Engineer: The target is GTP pyrophosphokinase from Bacillota: MSKMETEIEKIVAILHDVVEDTDTTFEDLKNMGFSMEVLSTLECLTRGEEEDYFHYIGRIKVNPLAIKVKLADLEHNMDFRRIKDITDEDIIKRTRKYKQAWDELKSSI

The starting nanobody, numbered sequentially, is: QVQLQESGGGLVQAGGSLRLSCAASGSLLSIHPLTWYRQAPGKQREWVATMNPDGITAYASSVEGRFTLSRDNAKNTVYLQMNSLKPEDTAVYYCNLQILKPSYWGQGTQVTVSS

In silico complex, binder last:
């Protein structure tokens, strides 16, 4: 189970970045052959343009795979060694936000 | 083509109940998450509740314990049972299918809770 979930988690995480950074649509990904499990998970992970961040975190809770992917994304985003020129103020703000999101998702499973 | 139709809104006294319906065309509820949002006059649209295709639900903290999602697969309809209604629940309620670019919205149904 963990190996299969890990591979789907990696696929979903990559596609989440693609969807956020490009004009890629649901139909584009479906035509590429991605499973409905992957696509429905991406739909949960995609934040609306004017959606409040913690409302977005709240609705991720409906999809166990989306929870796992978002937790991994939060851990990655808290690795500030990757961010050039980050300030102490930025670290504090991001850590507070990301820890709160992480705690909310962990409490659901 | 995607069609969403909300119904069940109306006027109710505080403490009362309403049941909203969102009927989706085809088998879209078996594929895509369905979300209820609401928008009160002069406020931003806010998330209320979501149900995924597997039937797992999540609720905003302001409605948790009072609102319940359910689904009738034969009718392709998701219901929002709203209990213990408060005046602050007054809003236009919209259902939304969260489909990656684009997403689809119904026309909205008015819920008014009088004190």
């Amino acid at each position: 189970m963990s190996k299969m979930e890990t591979e789907i988690e990696k696929i979903v995480a990559i596609l989440h970045d693609v969807v956020e950074d490009t004009d890629t649509t649901f139909e584009d990904l479906k035509n590429m052959g991605f499973s409905m499990e992957v696509l429905s998970t991406l739909e949960c992970l995609t934040r609306g343009e004017e959606e409040d961040y913690f409302h977005y975190i709240g609705r991720i809770k409906v999809n166990p795979l989306a929870i796992k992917v978002k937790l991994a994304d939060l851990e990655h985003n808290m690795d500030f060694r990757r961010i050039k020129d980050i300030t102490d103020e930025d670290i504090i703000k991001r850590t507070r936000k990301y820890k709160q999101a992480w705690d909310e998702l962990k409490s659901s499973i | 083509q995607v069609q969403l139709q909300e119904s069940g809104g109306g006027l109710v006294q505080a403490g009362g109940s309403l049941r909203l319906s969102c009927a989706a065309s085809g088998s879209l509820l078996s594929i895509h998450p369905l979300t209820w949002y609401r928008q009160a006059p002069g406020k931003q649209r806010e998330w209320v509740a979501t149900m995924n295709p597997d039937g797992i639900t999540a609720y905003a903290s302001s409605v948790e314990g009072r609102f319940t999602l359910s689904r009738d697969n034969a009718k392709n309809t998701v219901y929002l049972q709203m209990n213990s209604l408060k005046p602050e629940d007054t809003a236009v309620y919209y259902c939304n299918l969260q489909i990656l670019k684009p997403s689809y919205w119904g026309q909205g149904t008015q819920v008014t809770v009088s004190s």

Analyst: All structures and outcomes here are computed, from predictions assessed at the binding interface, rather than measured.

Engineer: What does p.Ile31Glu do in the binder's CDR1, where isoleucine rests against target Met36?

Analyst: The mutant ranks about level with the start, which remains the running best. Glutamate keeps the Met36 contact and adds a salt bridge to target Lys30, perhaps offset by the cost of shedding water.

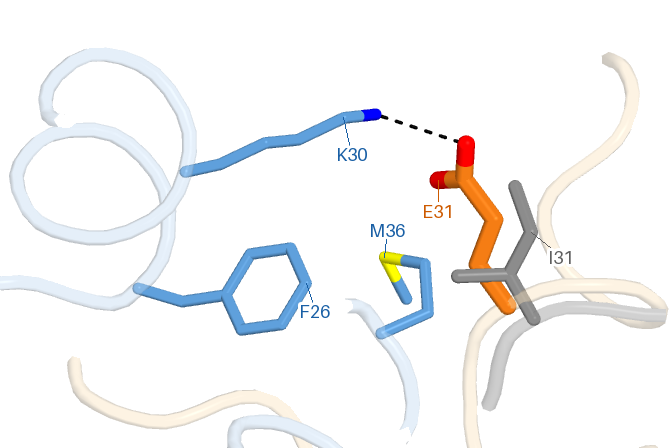
The p.Ile31Glu site near target Phe26, Lys30 and Met36, with the old side chain gray, the new one orange and target residues blue. Dashes in these pictures mark polar contacts in a single prediction; the text goes by what most predictions agree on, which may be fewer bonds.

Engineer: And p.His32Ile with p.Thr50Val? His32 touches target Phe26 and hydrogen-bonds to Glu43, while Thr50, in CDR2, meets target Arg59 and Val62.

Analyst: Predicted binding is far weaker, and no reliable pose emerges. Both substitutions remove polar groups, and isoleucine cannot replace histidine's hydrogen bond, but either could be responsible.

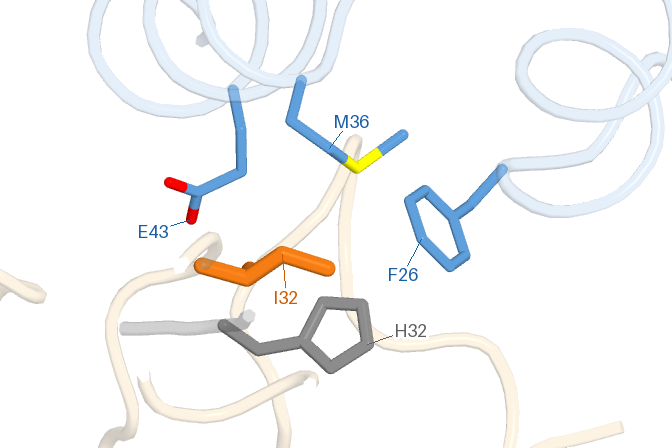
The p.His32Ile site with target Phe26, Met36 and Glu43.

Engineer: What about p.Thr57Trp and p.Gln98His? Thr57 in CDR2 grazes target Val62, and Gln98 in CDR3 skims target Glu43, Thr46 and Arg59.

Analyst: This mutant ranks far lower, with its placement uncertain. Such light contacts do not explain that, though the rings may need more room than is available.

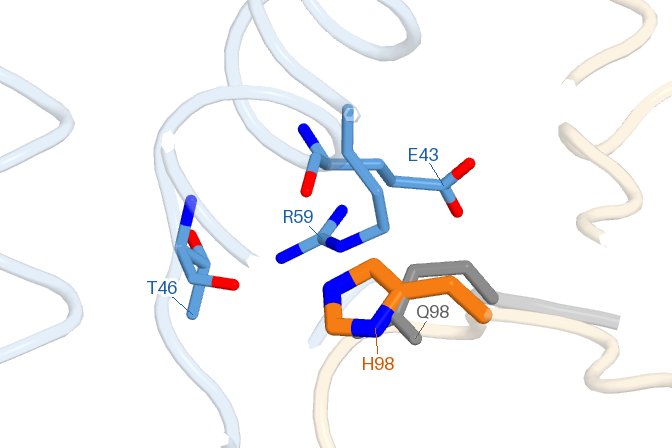
The p.Gln98His site with target Glu43, Thr46 and Arg59.

Engineer: Take p.Ala58Val with p.Leu100Tyr. Ala58 in CDR2 brushes target Gly58, Lys61 and Val62. Leu100 in CDR3 nestles among target Val19, Phe26, Leu42, Glu43 and Thr46, with a backbone hydrogen bond to Phe26.

Analyst: The pair is expected to hurt greatly, and the model cannot dock it confidently. Tyrosine may overfill leucine's largely hydrophobic pocket, though the valine could also contribute.

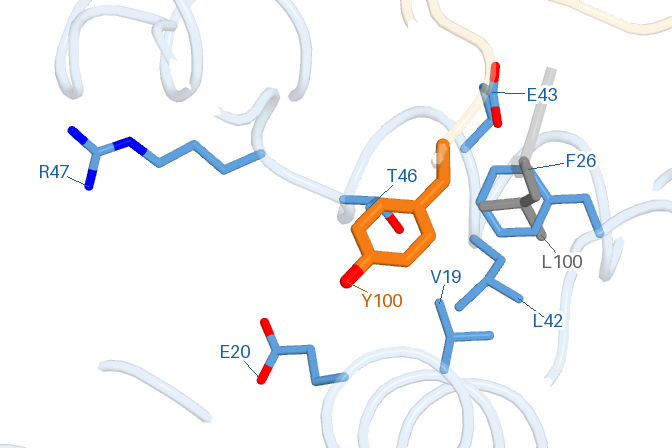
The p.Leu100Tyr site among target Val19, Phe26, Leu42, Glu43 and Thr46.

Engineer: How do p.Ile31Thr and p.Thr50Ile fare, given the original contacts with target Met36 and with Arg59 and Val62, respectively?

Analyst: They are far inferior by the score and yield no dependable pose. Binder position 31 has tolerated a polar residue, so I tentatively suspect the loss of Thr50's small, hydroxyl-bearing side chain.

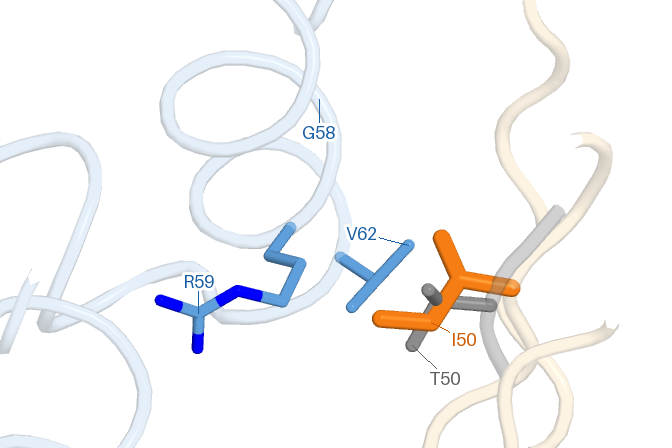
The p.Thr50Ile site with target Gly58, Arg59 and Val62.

Engineer: Suppose p.Leu28Ile accompanies p.Ile31Glu in CDR1. Leu28 has no lasting target contact, and Ile31 touches target Met36.

Analyst: Predicted binding is far stronger, and this becomes the running best. Glu31 forms a salt bridge with target Lys30, despite the like charge of nearby Glu27. Binder Tyr37 gains contact with target His55, Ala58 with target Lys61, and Leu100 a backbone hydrogen bond to target Glu43. Binder Pro33 and Trp47 lose packing against target Glu43 and Arg59, respectively. Glutamate alone was neutral, so Ile28 seems to matter, alone or with it. It makes no steady contact and may instead shape the loop.

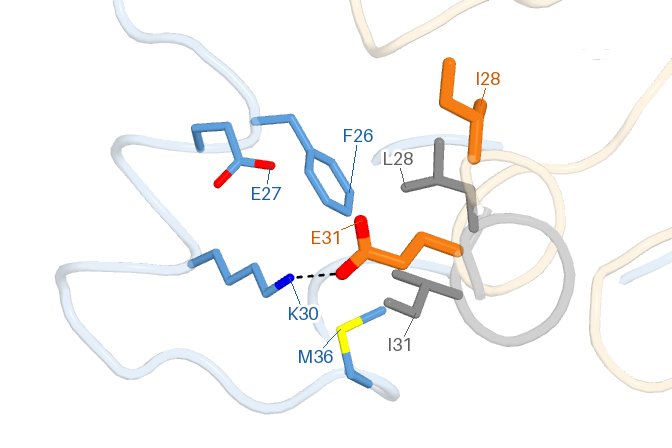
The p.Ile31Glu and p.Leu28Ile sites with target Phe26, Glu27 and Lys30.

Engineer: With both carried forward, what about p.Ala58Asp and p.Gln98Arg? Ala58 now leans on target Lys61, and Gln98 grazes target Glu43, Arg47, Gly48, Glu51 and Arg59.

Analyst: The mutant ranks far lower, without a trustworthy pose. Opposite charges lie near both sites, but the arginine would also face two target arginines, and aspartate may fit poorly where a methyl group sat.

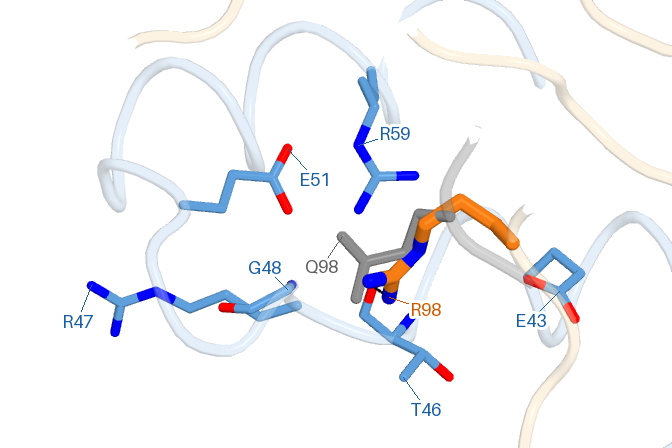
The p.Gln98Arg site with target Glu43, Arg47, Glu51 and Arg59.

Engineer: Consider p.Leu100Ile with p.Lys101His in CDR3. Leu100 fills its pocket and bonds through its backbone to target Glu43. Lys101 touches target Val19 and hydrogen-bonds to its backbone.

Analyst: This is inferior by the score. Ile100 keeps the packing but loses the Glu43 bond, while His101 retains target Val19 and adds Thr24 and Thr25. Binder Tyr37 and Ala58 lose their packing, although other contacts form. Branching closer to the backbone at position 100 may shift the loop, but histidine's share is unknown.

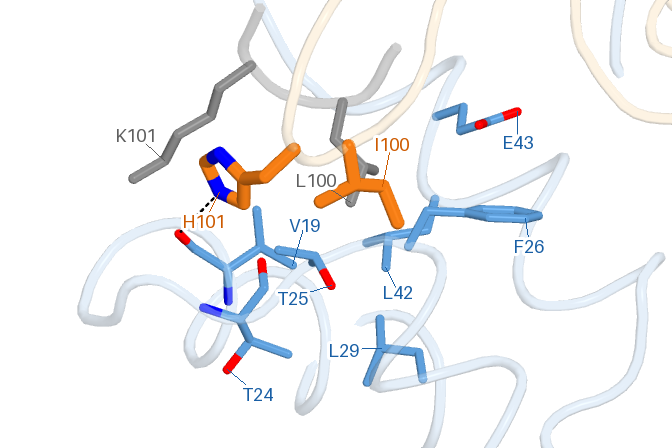
The p.Leu100Ile and p.Lys101His sites with target Val19, Thr24, Phe26, Leu42 and Glu43.

Engineer: What happens with p.Thr50Ile and p.Ile56Val in CDR2? Both original residues touch target Val62, and Ile56 also reaches Pro64.

Analyst: Predicted binding drops sharply, and the pose is unresolved. Every mutant so far with a hydrophobic replacement for Thr50 has done badly, though shortening Ile56 could cost packing too.

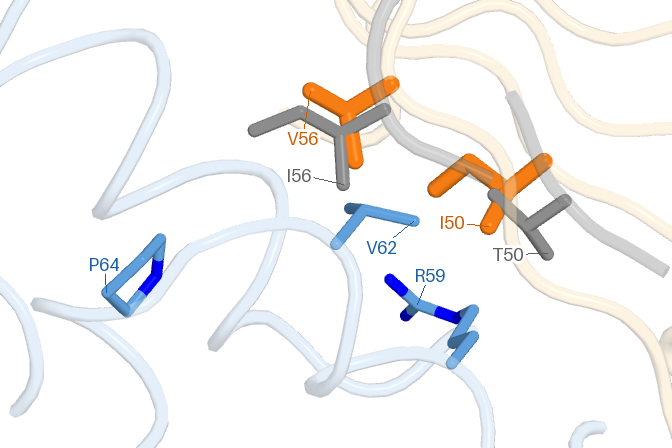
The p.Thr50Ile and p.Ile56Val sites with target Arg59, Val62 and Pro64.

Engineer: And p.Glu31Phe with p.Ala58Glu? Glu31 pairs with target Lys30, and Ala58 lies against target Lys61.

Analyst: These are expected to hurt badly, and no convincing complex appears. Phenylalanine cannot make the salt bridge, and glutamate may crowd alanine's spot despite the neighboring lysine.

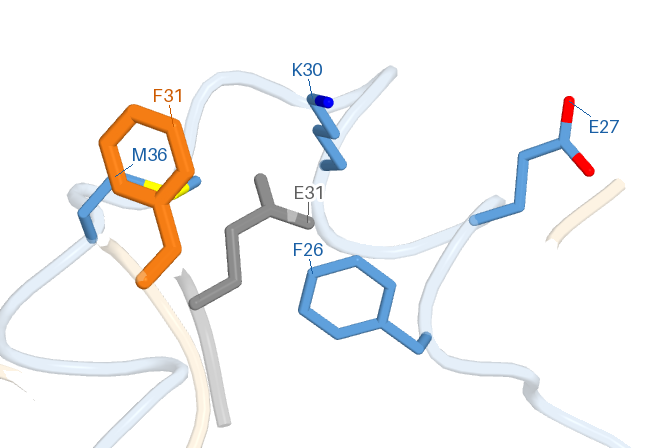
The p.Glu31Phe site with target Phe26, Glu27, Lys30 and Met36.

Engineer: Next is p.Asn52Trp with p.Ile99Arg. Asn52 in CDR2 touches target Val62 and hydrogen-bonds to its backbone, while Ile99 in CDR3 contacts target Phe26.

Analyst: It ranks far below the running best, with no secure pose. Tryptophan may be too bulky beside Val62, and arginine puts a charge into a hydrophobic contact.

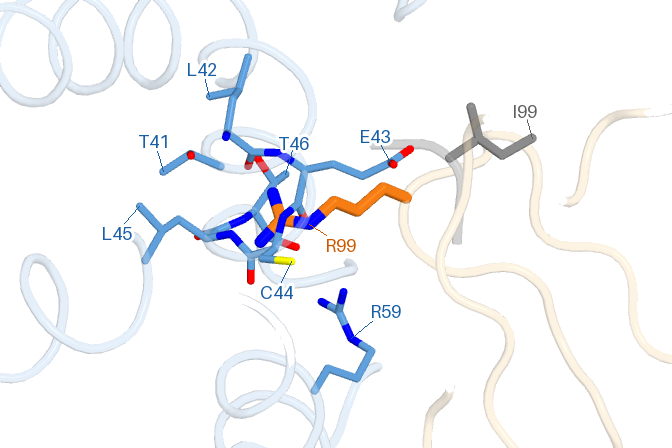
The p.Ile99Arg variant laid onto the earlier design's pose, near target Leu42, Glu43, Cys44 and Arg59.

Engineer: What of p.Gln98Asn with p.Ile99Glu? Gln98 skirts the charged patch around target Glu43 and Arg59, and Ile99 meets target Phe26.

Analyst: The score puts this mutant far behind, and its docking is uncertain. Glutamate is probably a poor partner for Phe26, especially near acidic Glu43, though shortening Gln98 may also matter.

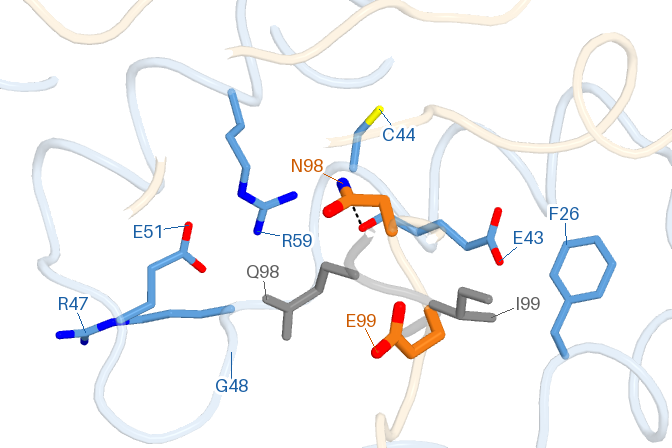
The p.Gln98Asn and p.Ile99Glu sites with target Phe26, Glu43, Glu51 and Arg59.

Engineer: How about p.His32Leu and p.Gln98Lys? His32 touches target Phe26 and hydrogen-bonds to Glu43, which Gln98 only brushes.

Analyst: Predicted binding is much weaker. Leu32 contacts target Phe26 and Met36 but loses the hydrogen bond, and Lys98 merely grazes Glu43. Binder Tyr37, Ala58 and Lys101 lose packing, while Ile99 gains a backbone bond to target Glu43. Histidine's polar contact may be important, but the lysine prevents a clean attribution.

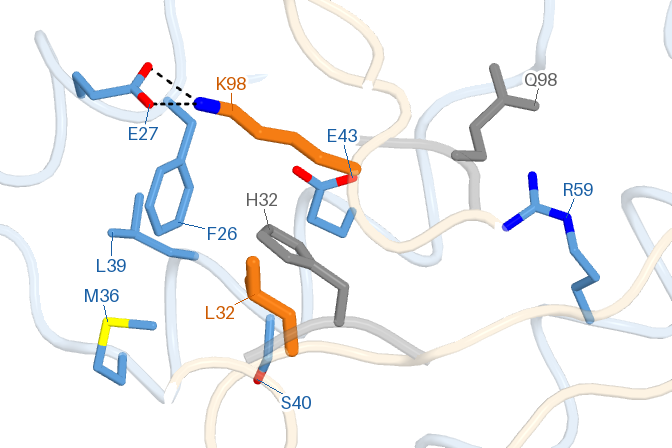
The p.Gln98Lys and p.His32Leu sites with target Phe26, Met36, Glu43 and Arg59.

Engineer: Then p.Ile56Phe with p.Leu100Gln? Ile56 covers target Val62 and Pro64, and Leu100 sits among target Val19, Phe26, Leu42 and Glu43.

Analyst: The mutant is far inferior by the score and has no well-defined pose. Burying a polar amide in leucine's pocket is plausibly costly, and phenylalanine may add crowding.

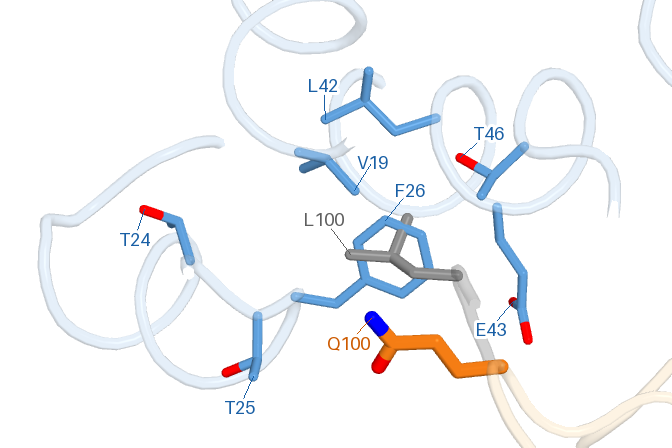
The p.Leu100Gln site with target Val19, Phe26, Leu42 and Glu43.

Engineer: What does p.Pro102Val do? This CDR3 proline has no consistent contact with the target.

Analyst: It ranks higher and becomes the running best. Valine makes no steady contact either, so contacts do not explain the gain. Removing proline's backbone constraint may let the loop settle more favorably.

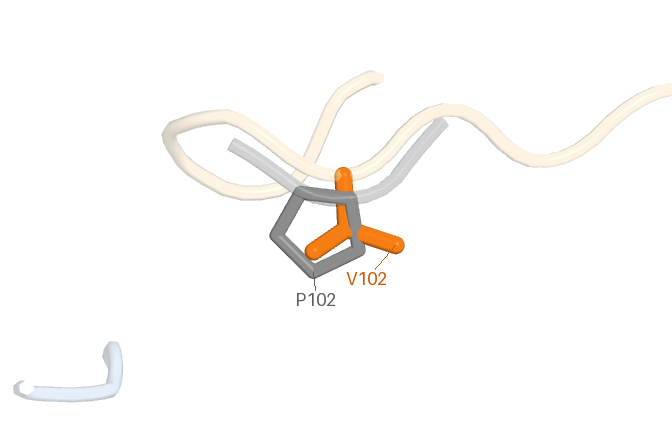
The p.Pro102Val site, with no target residue close enough to be drawn.

Engineer: Keeping Val102, what about p.Ile99Leu, at the contact with target Phe26?

Analyst: That is expected to hurt. Leucine still touches Phe26, but binder Leu100 loses its backbone bond to target Glu43, and binder Tyr37 trades packing on target His55 for a hydrogen bond to Glu51. Isoleucine's branching may hold CDR3 in a more suitable shape.

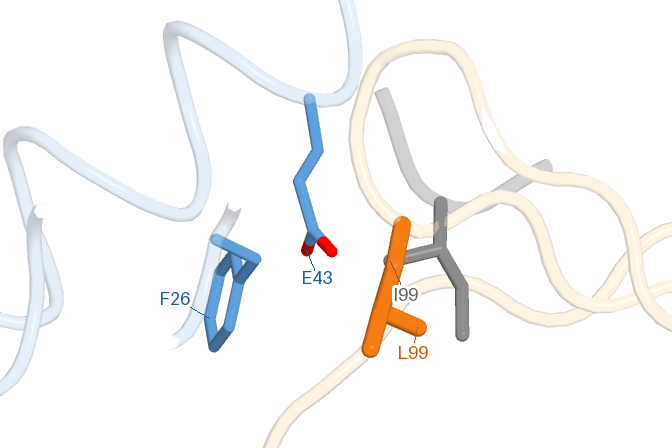
The p.Ile99Leu site with target Phe26 and Glu43.

Engineer: And p.Pro33Leu with p.Asn52Ser? Pro33 in CDR1 now only skims target Glu43 and Cys44. Asn52 touches target Val62 and bonds to its backbone.

Analyst: This pair is superior by the score, and both join the running best. Leu33 packs against target Cys44 and Arg59, while Ser52 keeps the Val62 contact without the hydrogen bond. Binder Thr50 gains contact with target Arg59, Gln98 bonds to target Thr46's backbone, and Lys101 makes a backbone bond with target Glu49. Binder Ile56 loses target Pro64. Leucine may fill a gap and serine allow a closer approach, but neither is isolated.

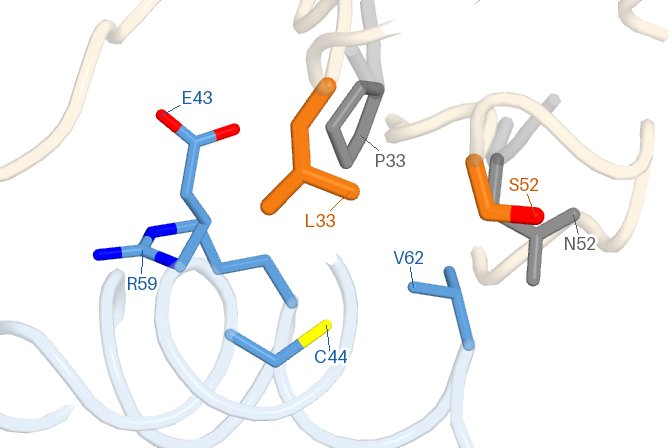
The p.Pro33Leu and p.Asn52Ser sites with target Glu43, Cys44, Arg59 and Val62.

Engineer: What follows from p.Leu100Thr with p.Lys101Tyr? Leu100's pocket now includes target Thr25, and Lys101 hydrogen-bonds to the backbones of target Val19 and Glu49.

Analyst: Predicted binding is far weaker, with no credible placement. Threonine probably underfills the pocket, and tyrosine may disrupt lysine's bonds.

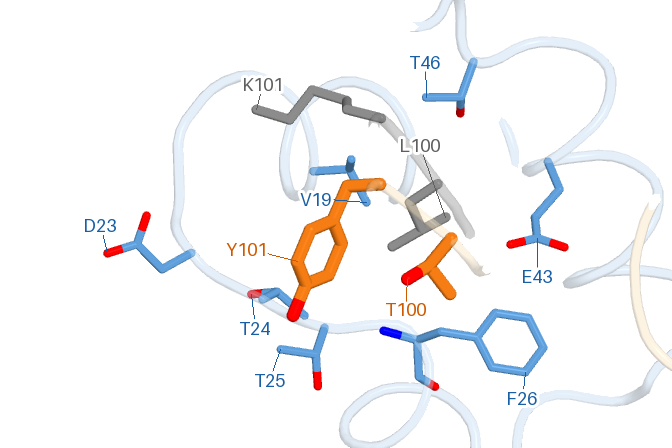
The p.Leu100Thr and p.Lys101Tyr variant laid onto the earlier design's pose, near target Val19, Thr25, Phe26 and Glu43.

Engineer: How do p.Thr50Leu and p.Ile56Phe compare? Thr50 contacts target Arg59 and Val62, and Ile56 touches Val62.

Analyst: They rank far lower. Leu50 meets target Gly58 and Arg59 but leaves Val62, which Phe56 still touches. Binder Thr35 and Tyr37 gain hydrogen bonds to target His55, while Trp47 loses its own, and Leu33 parts from target Cys44. The added bulk may push the nanobody out of its favored position.

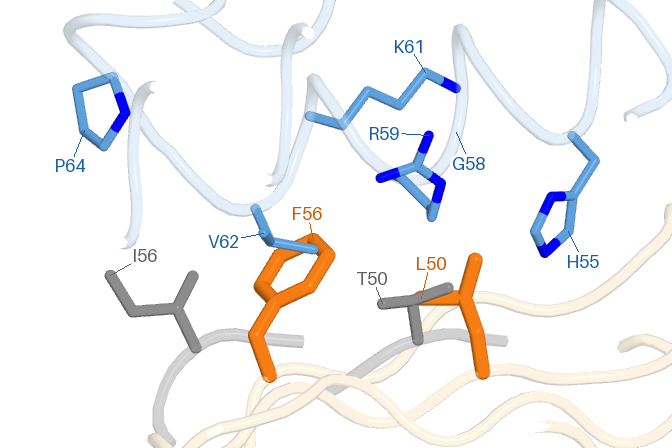
The p.Thr50Leu and p.Ile56Phe sites with target His55, Gly58, Arg59 and Val62.

Engineer: Which design is best overall?

Analyst: The one carrying p.Leu28Ile, p.Ile31Glu, p.Pro33Leu, p.Asn52Ser and p.Pro102Val. It ranks far above the start and has a confidently predicted interface: QVQLQESGGGLVQAGGSLRLSCAASGSILSEHLLTWYRQAPGKQREWVATMSPDGITAYASSVEGRFTLSRDNAKNTVYLQMNSLKPEDTAVYYCNLQILKVSYWGQGTQVTVSS

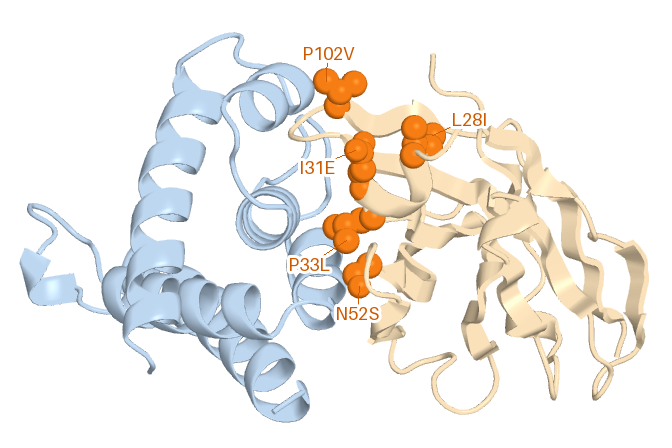
The whole final complex, with the target pale blue, the binder pale orange and side chains that differ from the start as orange spheres.

Engineer: What does this target want from a binder?

Analyst: In CDR3, the predictions favor Leu100 in the pocket formed by target Val19, Phe26 and Leu42, with Ile99 against Phe26. Binder Gln98 and Lys101 supply hydrogen bonds to the target's backbone. In CDR1, they favor His32 bonded to target Glu43, Leu33 against target Cys44 and Arg59, and Glu31 by target Lys30, although that salt bridge alone brings no gain.

Around target Arg59, Lys61 and Val62, they favor compact binder residues, Thr50, Ser52 and Ala58, alongside aliphatic Ile56. Framework Tyr37 and Trp47 cover target His55. Away from the contacts, Val102 and probably Ile28 are expected to help, perhaps through loop shape.

The predictions discourage bulky rings in CDR2, hydrophobic replacements for His32 or Thr50, charges at binder positions 58, 98 and 99, and replacing Leu100. Most of those warnings come from paired substitutions, so individual blame remains uncertain.